# Computational design notes: a 64-residue minibinder against HetN

Target: HetN, a bacterial protein, numbered along the chain shown: MKGQHFIVTGGTSGLGLSIVRKLLENKVHVTLLVRDVDKATRIFEQELGKTINVIPCDLNDLKSIQALQFEDNTSFDGFIYSAGLGYFKSISDHSFSEMIETYQLNLISFNVLYTVLRPYLTSNAHIVGISSQAAFSTQANAAHYGASKAGFYALMNALRLESPNLHIMTVNVGPIDTPFHQKPTHQ

Starting binder, the first baseline: MLRYRFEFRRYGPDDEDDGELFVRVYVQARDPTEVYDALSEAIIRLIEGKPDIVPTGLYVPFDP

A model of the two together, with the target as the first chain:
Amino acid sequence: MKGQHFIVTGGTSGLGLSIVRKLLENKVHVTLLVRDVDKATRIFEQELGKTINVIPCDLNDLKSIQALQFEDNTSFDGFIYSAGLGYFKSISDHSFSEMIETYQLNLISFNVLYTVLRPYLTSNAHIVGISSQAAFSTQANAAHYGASKAGFYALMNALRLESPNLHIMTVNVGPIDTPFHQKPTHQ
Amino acid sequence: MLRYRFEFRRYGPDDEDDGELFVRVYVQARDPTEVYDALSEAIIRLIEGKPDIVPTGLYVPFDP
């Protein structure tokens, strides 16, 4: 992996942060797409401008994704979509904005971002998407989270079938007692 | 103590069920950070070692 270049969403917390740390240990260059540039700068102060490049991108704003620009010689060997959020309450208690945000961040924005990135991916690039056990095992108080992750899982499978040269991994994470399951987060 | 089993399965083009087991990772951890560390290590090793065999991950906890 040494000298490869990965682009990562969700890389400032949770599993995504752990993945970024492992990429750096393997001498991989990382471009982080983040909503909170200041947080990313604090976390990766020693790597910034060396092995880490930080780009502001609000995954809840499709215009922010569509405005991404890269130099013509940019090449990504990997794309990791670890961004996500969950609102965990009765299906009757969600606001409309919570419903929309959940599907947008966990599902729709992946496909918009993939479309933007596609010209810059190597022909045999790795794509890793973080889904959930909630995609398969329906859970009370996780209706929109579970539905959005089921959609994401299905989209990743379709992408795999259409793109035989890409190395596509979908990781279905089960319940881990973490802040993500206790309150919503966006990266 | 948390106990987790991660199973990575390879799906055929038309599979409607779980695919065949490809990789099984066992994790025993005291906190979520240790789980993330083990899972991220497994992901990186799968990227490095098997570019022509890309599992679709299926998480299965194995708590007793």
């Amino acid at each position: 992996m040494k000298g490869q270049h990965f682009i990562v969403t969700g890389g400032t917390s949770g599993l995504g942060l752990s993945i970024v740390r492992k990429l750096l240990e393997n001498k991989v260059h990382v471009t982080l797409l983040v909503r909170d540039v200041d947080k990313a700068t604090r976390i990766f102060e020693q790597e910034l401008g060396k092995t880490i490049n930080v780009i502001p991108c609000d995954l809840n704003d499709l215009k922010s994704i569509q405005a991404l620009q890269f130099e013509d010689n940019t090449s990504f060997d990997g794309f990791i979509y670890s961004a996500g959020l969950g609102y965990f309450k009765s299906i009757s208690d969600h606001s409309f904005s919570e419903m929309i945000e959940t599907y947008q961040l966990n599902l729709i924005s992946f496909n918009v971002l993939y479309t933007v990135l596609r010209p810059y991916l190597t022909s045999n690039a790795h794509i890793v998407g973080i889904s959930s056990q909630a995609a398969f095992s329906t859970q009370a108080n996780a209706a929109h989270y579970g539905a959005s992750k089921a959609g994401f899982y299905a989209l990743m499978n379709a992408l795999r079938l259409e793109s035989p040269n890409l190395h596509i991994m979908t990781v279905n994470v089960g319940p881990i007692d973490t802040p993500f399951h206790q309150k919503p987060t966006h990266q | 103590m948390l106990r987790y089993r991660f199973e990575f399965r390879r799906y055929g083009p038309d599979d409607e069920d779980d695919g065949e087991l490809f990789v099984r990772v066992y994790v025993q951890a005291r906190d979520p950070t240790e789980v993330y560390d083990a899972l991220s290590e497994a992901i990186i090793r799968l990227i490095e070692g098997k570019p022509d065999i890309v599992p679709t991950g299926l998480y299965v906890p194995f708590d007793p």

Every structure here is a model, and every effect on binding was predicted by scoring those modelled interfaces, not measured.

## The end of helix 1 and the loop after it

The first candidate carried two swaps in the binder, I47V+D52Q. It was inferior to the baseline by the score, so the baseline stayed as it was. I47 sits near the end of the binder's helix 1, where it packed against the target's M1, F6, H126 and V128. V47 kept the first three of these neighbours but lost V128. D52, in the loop after the helix, had no steady contact with the target, and neither did Q52. Valine is smaller than isoleucine, so a less well filled pocket may have contributed, but the pair was not separated.

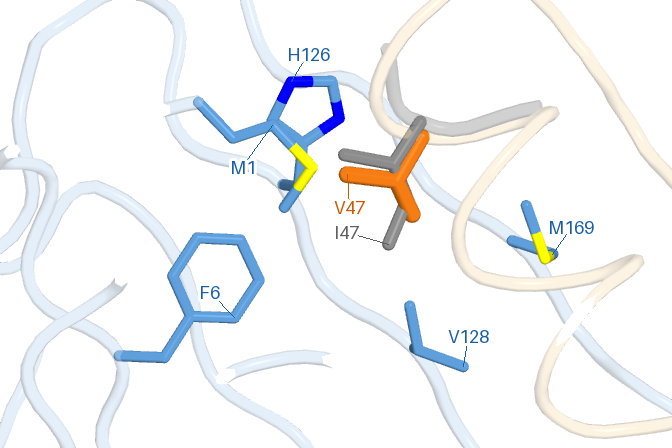
Close-up of I47V, with the old side chain in gray, the new one in orange and the target's M1, F6, H126, V128 and M169 in blue. Each close-up shows one of several predicted models, with close polar atoms joined by dashes; the text counts only contacts that most of the models share.

## The first loop and strand 3

The next candidate combined Y11F in the binder's first loop with G57V in its strand 3. Predicted affinity increased, and both swaps were carried into the baseline. Y11 had packed on the target's Y153, whereas F11 made no steady contact in the new model. V57 only grazed the target's Q133 and N172, where G57 had made no steady contact at all. These contacts do not explain the gain, and this candidate alone cannot say which swap produced it.

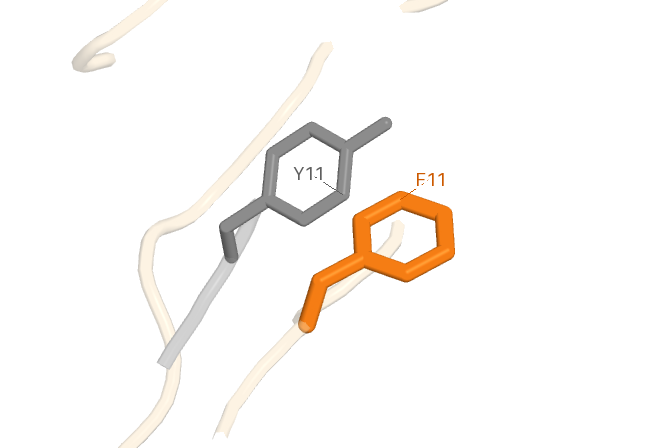
Close-up of Y11F, with the old binder laid onto the new pose and no target residue close enough to be drawn.

P55I followed, also in strand 3. It was expected to be a much stronger binder than the baseline, and it became the new one. P55 had made only slight contact with the target's Y153 and R160. In the new model the binder shifted, and I55 formed backbone-to-backbone hydrogen bonds with T170 and N172 on a target strand while its side chain packed on V171. Elsewhere, Y4 gained a hydrogen bond to the backbone of P175 and packed on I176, as did P32, while L46 lost its packing on M169. A likely reason for the gain is that proline lacks the backbone N–H other residues can use in strand pairing, and isoleucine also adds a greasy side chain facing V171.

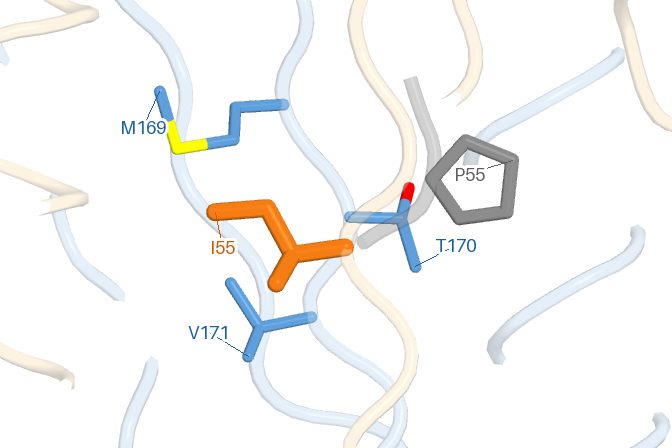
Close-up of P55I, with the old binder laid onto the new pose and the target's M169, T170 and V171 drawn.

D15A+D18T changed two acidic residues in the first loop. The score barely distinguished this candidate from the baseline, which was kept. The backbone of D15 had hydrogen-bonded to the target's R160, and the side chain of D18 to Y153. A15 made no steady contact, and T18 only brushed Y153. Losing both bonds at no clear cost suggests that these polar contacts added little to the predicted binding.

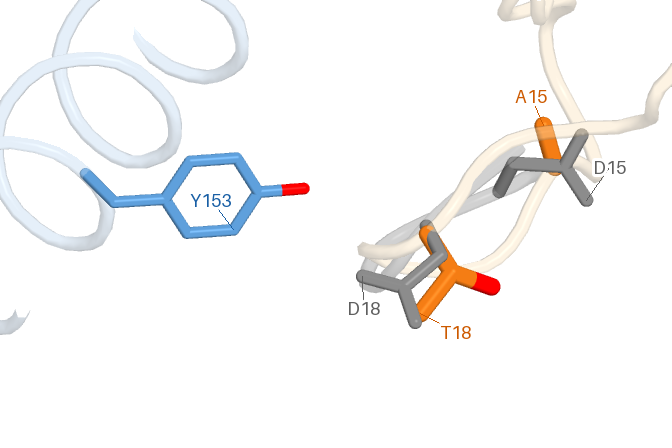
Close-up of D15A and D18T, with the target's Y153 drawn.

## The face of helix 1 near G14, L15 and K22

Y36R was tried on helix 1. Predicted affinity was about level with the baseline, which did not change. Y36 had packed on the target's G14, L15 and I176, and its backbone had hydrogen-bonded to S18. R36 kept G14 and L15, lost the other two contacts, and formed a salt bridge with D177. The new attraction between opposite charges may have offset what was lost.

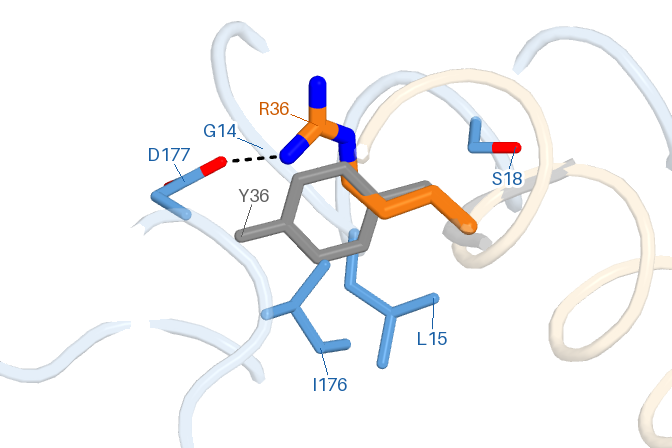
Close-up of Y36R, with the target's G14, L15, S18, I176 and D177 drawn.

Y36R+I44V paired the same arginine with a trimmed side chain further along helix 1. This too was predicted to bind about as well as the baseline, and it was not carried forward. R36 behaved as before, with its salt bridge to D177. I44 had packed on the target's K22 and L23, and V44 held both and added M1. S40 lost its hydrogen bond to S18, T56 lost its packing on Q133, and the binder's E41 came close to E25, which carries the same charge. Since Y36R alone had also scored level, I44V appears to have made little difference in this setting.

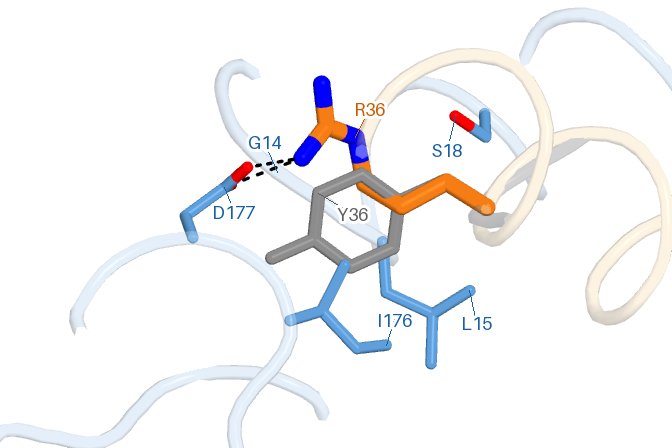
Close-up of Y36R from the Y36R+I44V candidate, with the target's G14, L15, S18, I176 and D177 drawn.

## The first loop and the middle of helix 1

F11Y restored the starting residue at position 11, now on the improved baseline. The score hardly moved, and F11 stayed. In this baseline F11 packed on the target's R160. Y11 kept that contact and added a hydrogen bond to Y153. The extra polar contact brought no clear predicted benefit, so an aromatic ring seems to serve here with or without its hydroxyl.

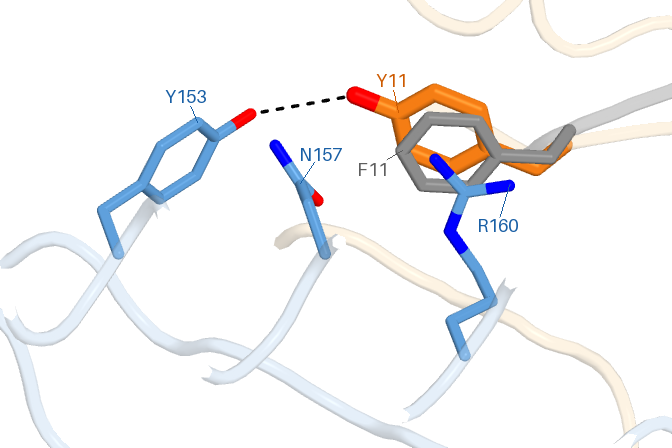
Close-up of F11Y, with the target's Y153, N157 and R160 drawn.

L39W put a much larger side chain in the middle of helix 1. It was expected to hurt badly, and the baseline was kept. L39 had packed on the target's L15 and V171. W39 held L15 but traded V171 for V173 and I176. Around it, D15 lost its backbone hydrogen bond to R160, Y36 lost its own to S18, and P32 no longer packed on D177, although I55 gained packing on M169. The probable cause is size: tryptophan seems too bulky for a space that leucine filled.

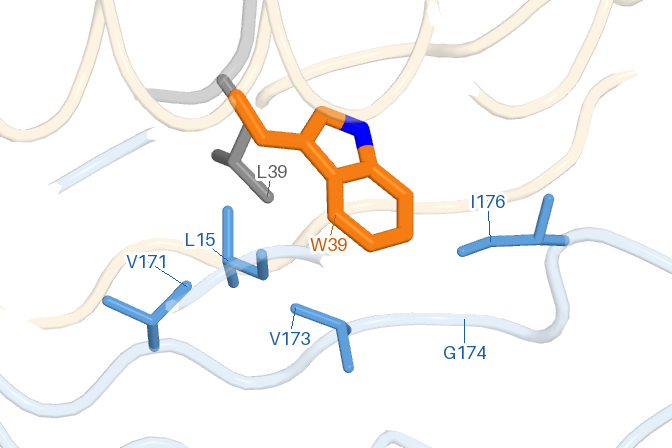
Close-up of L39W, with the target's L15, V171, V173, G174 and I176 drawn.

E16H, back in the first loop, left the predicted affinity about where it was, so the baseline did not change. E16 had touched the target's N157, R160 and L161 only lightly, and H16 kept just a light touch on N157. T56 also lost its packing on Q133. With so little contact at position 16 to begin with, a small effect is unsurprising.

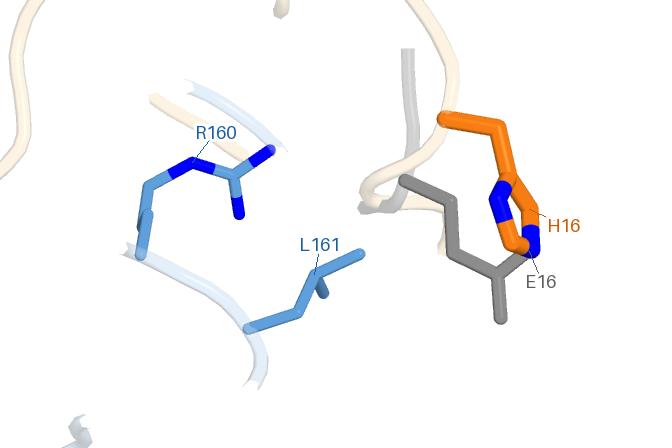
Close-up of E16H, with the target's R160 and L161 drawn.

## Strand 1, the first loop and helix 1

Y4D+E48Q changed strand 1 and the far end of helix 1 together. This candidate was far inferior by the score and was dropped. Y4 had packed on the target's I176, and its side chain had hydrogen-bonded to the backbone of P175 and I176. D4 had no steady contact. Q48, by contrast, kept E48's packing on M1 and gained a hydrogen bond to N26. F11 and D15 both lost their contacts with R160, and P32 its packing on I176, while I55 gained M169. Replacing an aromatic ring with a small charged group beside I176 is the likelier source of harm, though the two swaps were never tested apart.

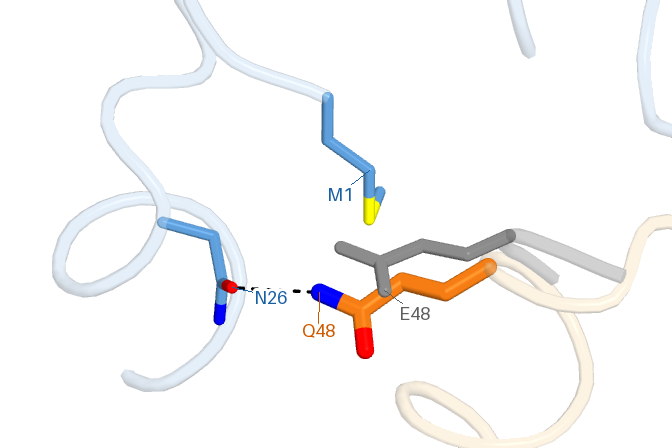
Close-up of E48Q, with the target's M1 and N26 drawn.

D17Q was another swap in the first loop. Its predicted strength was much the same as the baseline's, which was retained. D17 had only grazed the target's Y153, N157 and R160, and Q17 had no steady contact with any of them. T56 also gave up its packing on Q133. Removing the negative charge seems to have mattered little where the contact was already so weak.

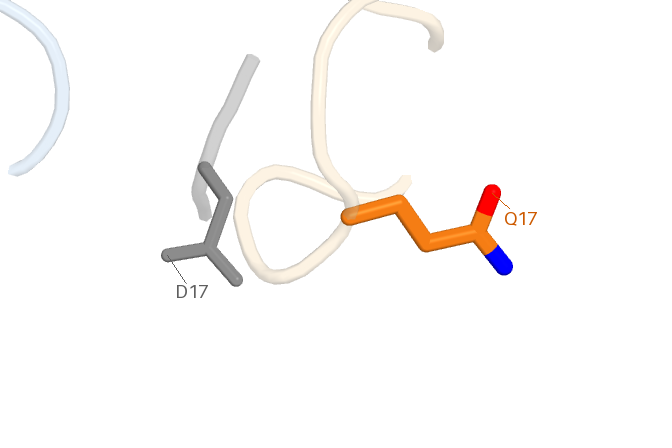
Close-up of D17Q, with the old binder laid onto the new pose and no target residue close enough to be drawn.

Y36W+I43L altered two neighbouring turns of helix 1. The candidate was expected to be a weaker binder, and the baseline held. W36 kept all of Y36's contacts, including the backbone hydrogen bond to S18, and added V173. I43 had packed on the target's L15, I19, M169 and V171, but L43 kept only I19 and V171. Y4 also lost its hydrogen bond to the backbone of P175. The poorer packing of L43 may be to blame, since leucine is the same size as isoleucine but differently shaped, yet the pair leaves this open.

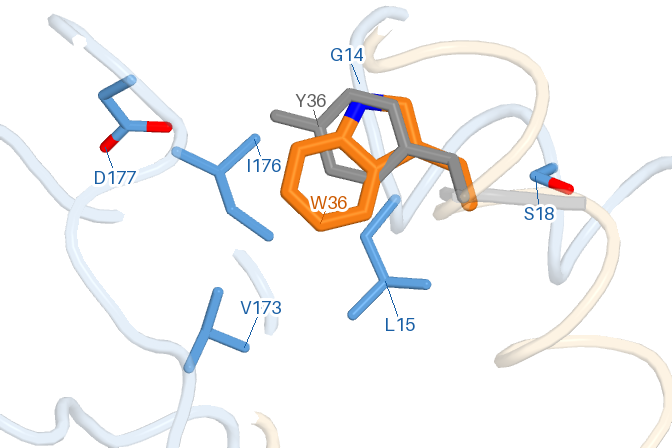
Close-up of Y36W, with the target's G14, L15, S18, V173, I176 and D177 drawn.

## The loop before strand 3, and its neighbours

P51E+D52Q changed adjacent residues in the loop leading into strand 3. The candidate was superior to the baseline by the score, and both swaps were carried forward. P51 had only skimmed the target's H167 and I168, and E51 did the same. D52 had packed on R160 and hydrogen-bonded to the backbone of I168. Q52 kept both contacts, packed on I168 as well, and added a hydrogen bond to the backbone of L166. Glutamine's longer side chain may account for the added contacts, but the gain belongs to the pair.

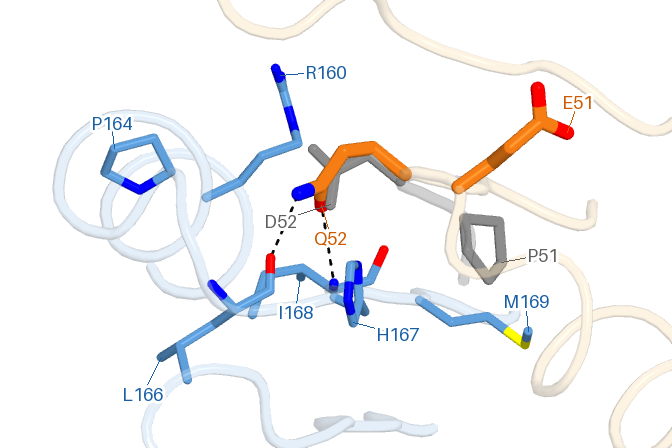
Close-up of P51E and D52Q, with the target's R160, P164, L166, H167, I168 and M169 drawn.

V54F+I55T changed two residues side by side in strand 3. Predicted affinity fell sharply, and the baseline stayed. V54 had packed on the target's Y153, while F54 only grazed H167, I168 and M169. T55 lost the pairing with T170 and N172 and the packing on V171. It paired with I168 instead, and its side chain hydrogen-bonded to R160 and to the backbone of I168. The binder had shifted, and T56 now paired with T170. The new polar contacts evidently did not make up for the old arrangement, perhaps because threonine is less greasy than isoleucine. The share owed to each swap is unknown.

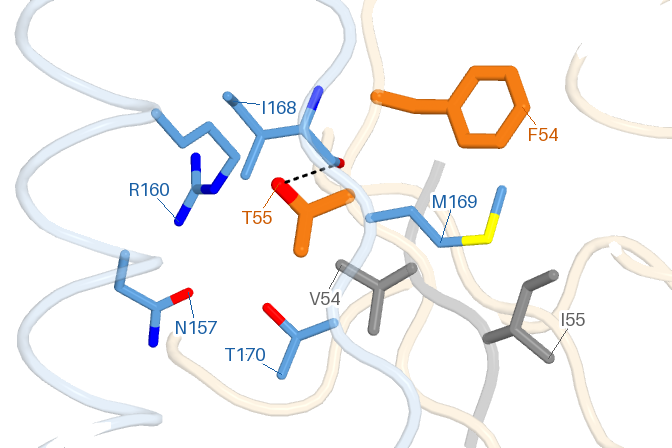
Close-up of V54F and I55T, with the old binder laid onto the new pose and the target's N157, R160, I168, M169 and T170 drawn.

E48L+E51R replaced two acidic residues, one at the end of helix 1 and one in the loop after it. The candidate was predicted to bind much more weakly and was set aside. Yet L48 still packed on the target's M1, and R51 still lightly touched H167 and I168. I47 lost V128 and Q52 lost its hydrogen bond to the backbone of I168, while Y4 gained one to the backbone of I176. These modest changes do not account for so large a drop.

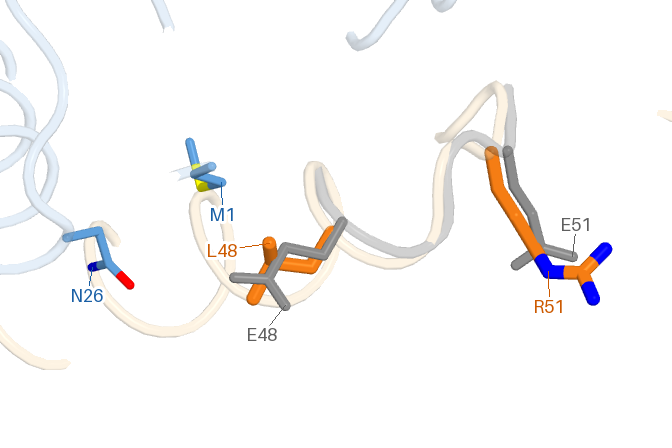
Close-up of E48L and E51R, with the target's M1 and N26 drawn.

## Strand 1 and the middle of helix 1

Y4F removed only the hydroxyl from Y4. The score showed no real change, and Y4 was kept. F4 still packed on the target's I176 but lost the hydrogen bond to the backbone of P175. The aromatic ring therefore appears to matter more here than the hydroxyl.

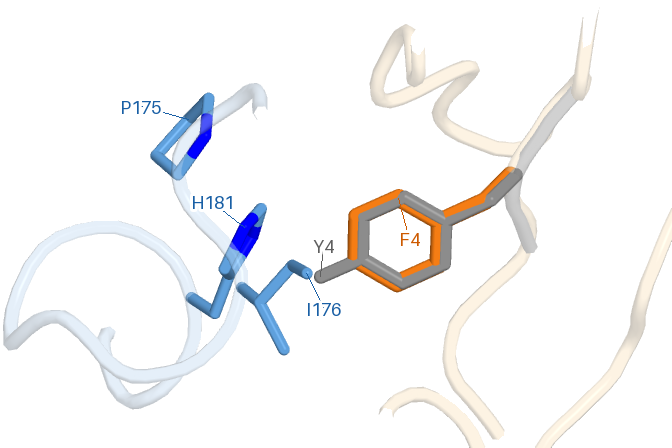
Close-up of Y4F, with the target's P175, I176 and H181 drawn.

Y36F+L39Q made one side chain on helix 1 less polar and another more so. It was expected to hurt severely, and the baseline was unchanged. F36 kept G14, L15 and the backbone hydrogen bond to S18, but lost I176 and D177. Q39 held L15 and lost V171, and P32 no longer packed on D177. A polar glutamine in a greasy setting is a plausible cause, though Y36F was never tested alone.

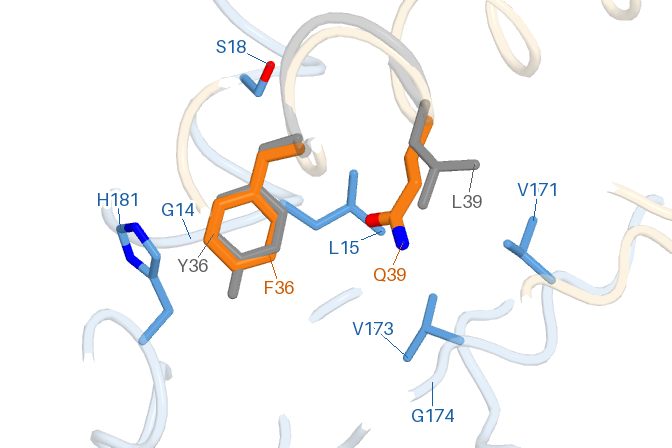
Close-up of Y36F and L39Q, with the target's G14, L15, S18, V171, V173, G174 and H181 drawn.

The best design overall was therefore the P51E+D52Q candidate, which differs from the start by Y11F, P51E, D52Q, P55I and G57V. It is predicted to bind far more strongly than the starting design.

Final binder: MLRYRFEFRRFGPDDEDDGELFVRVYVQARDPTEVYDALSEAIIRLIEGKEQIVITVLYVPFDP

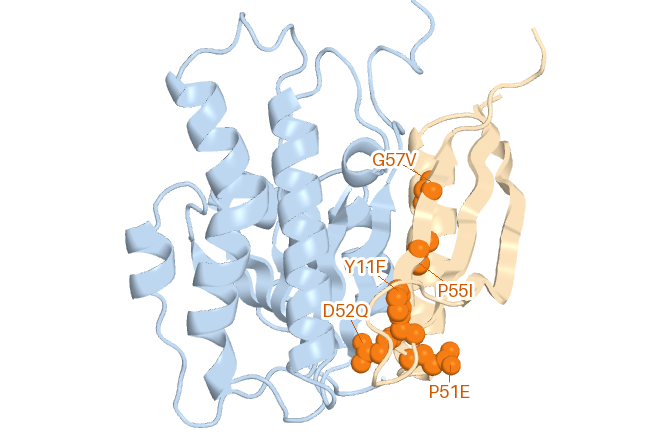
The whole final complex, with the target in pale blue, the binder in pale orange and the side chains that differ from the start shown as orange spheres.

## What HetN wants from a binder

The predictions favor a binder strand laid along the target's 168–174 stretch. In the final model I53, I55 and V57 all make backbone hydrogen bonds there. Position 55 matters most clearly: isoleucine was far better than proline, and threonine did badly, though only alongside V54F.

Helix 1 should offer greasy side chains of moderate size to L15, I19 and V171. Leucine suits position 39; tryptophan was much worse, and glutamine fared badly in a pair. Isoleucine is the safer choice at 43 and 47, although their alternatives were tested only in company. D37 and E41 form salt bridges with K22 in the final model, but neither was varied.

Position 4 wants an aromatic ring against I176, with or without a hydroxyl; aspartate did badly there, again in a pair. Position 36 is more forgiving, since arginine matched tyrosine. In the loop before strand 3, E51 with Q52 is favored as a pair. E48 is best left alone, because both candidates that changed it scored far worse, though each carried a second swap.

The first loop offers less to gain. Tyrosine and phenylalanine were interchangeable at 11, and changes at 15 to 18 made little difference. The main things to avoid are bulk or polarity at position 39, loss of the ring at position 4, and proline at position 55.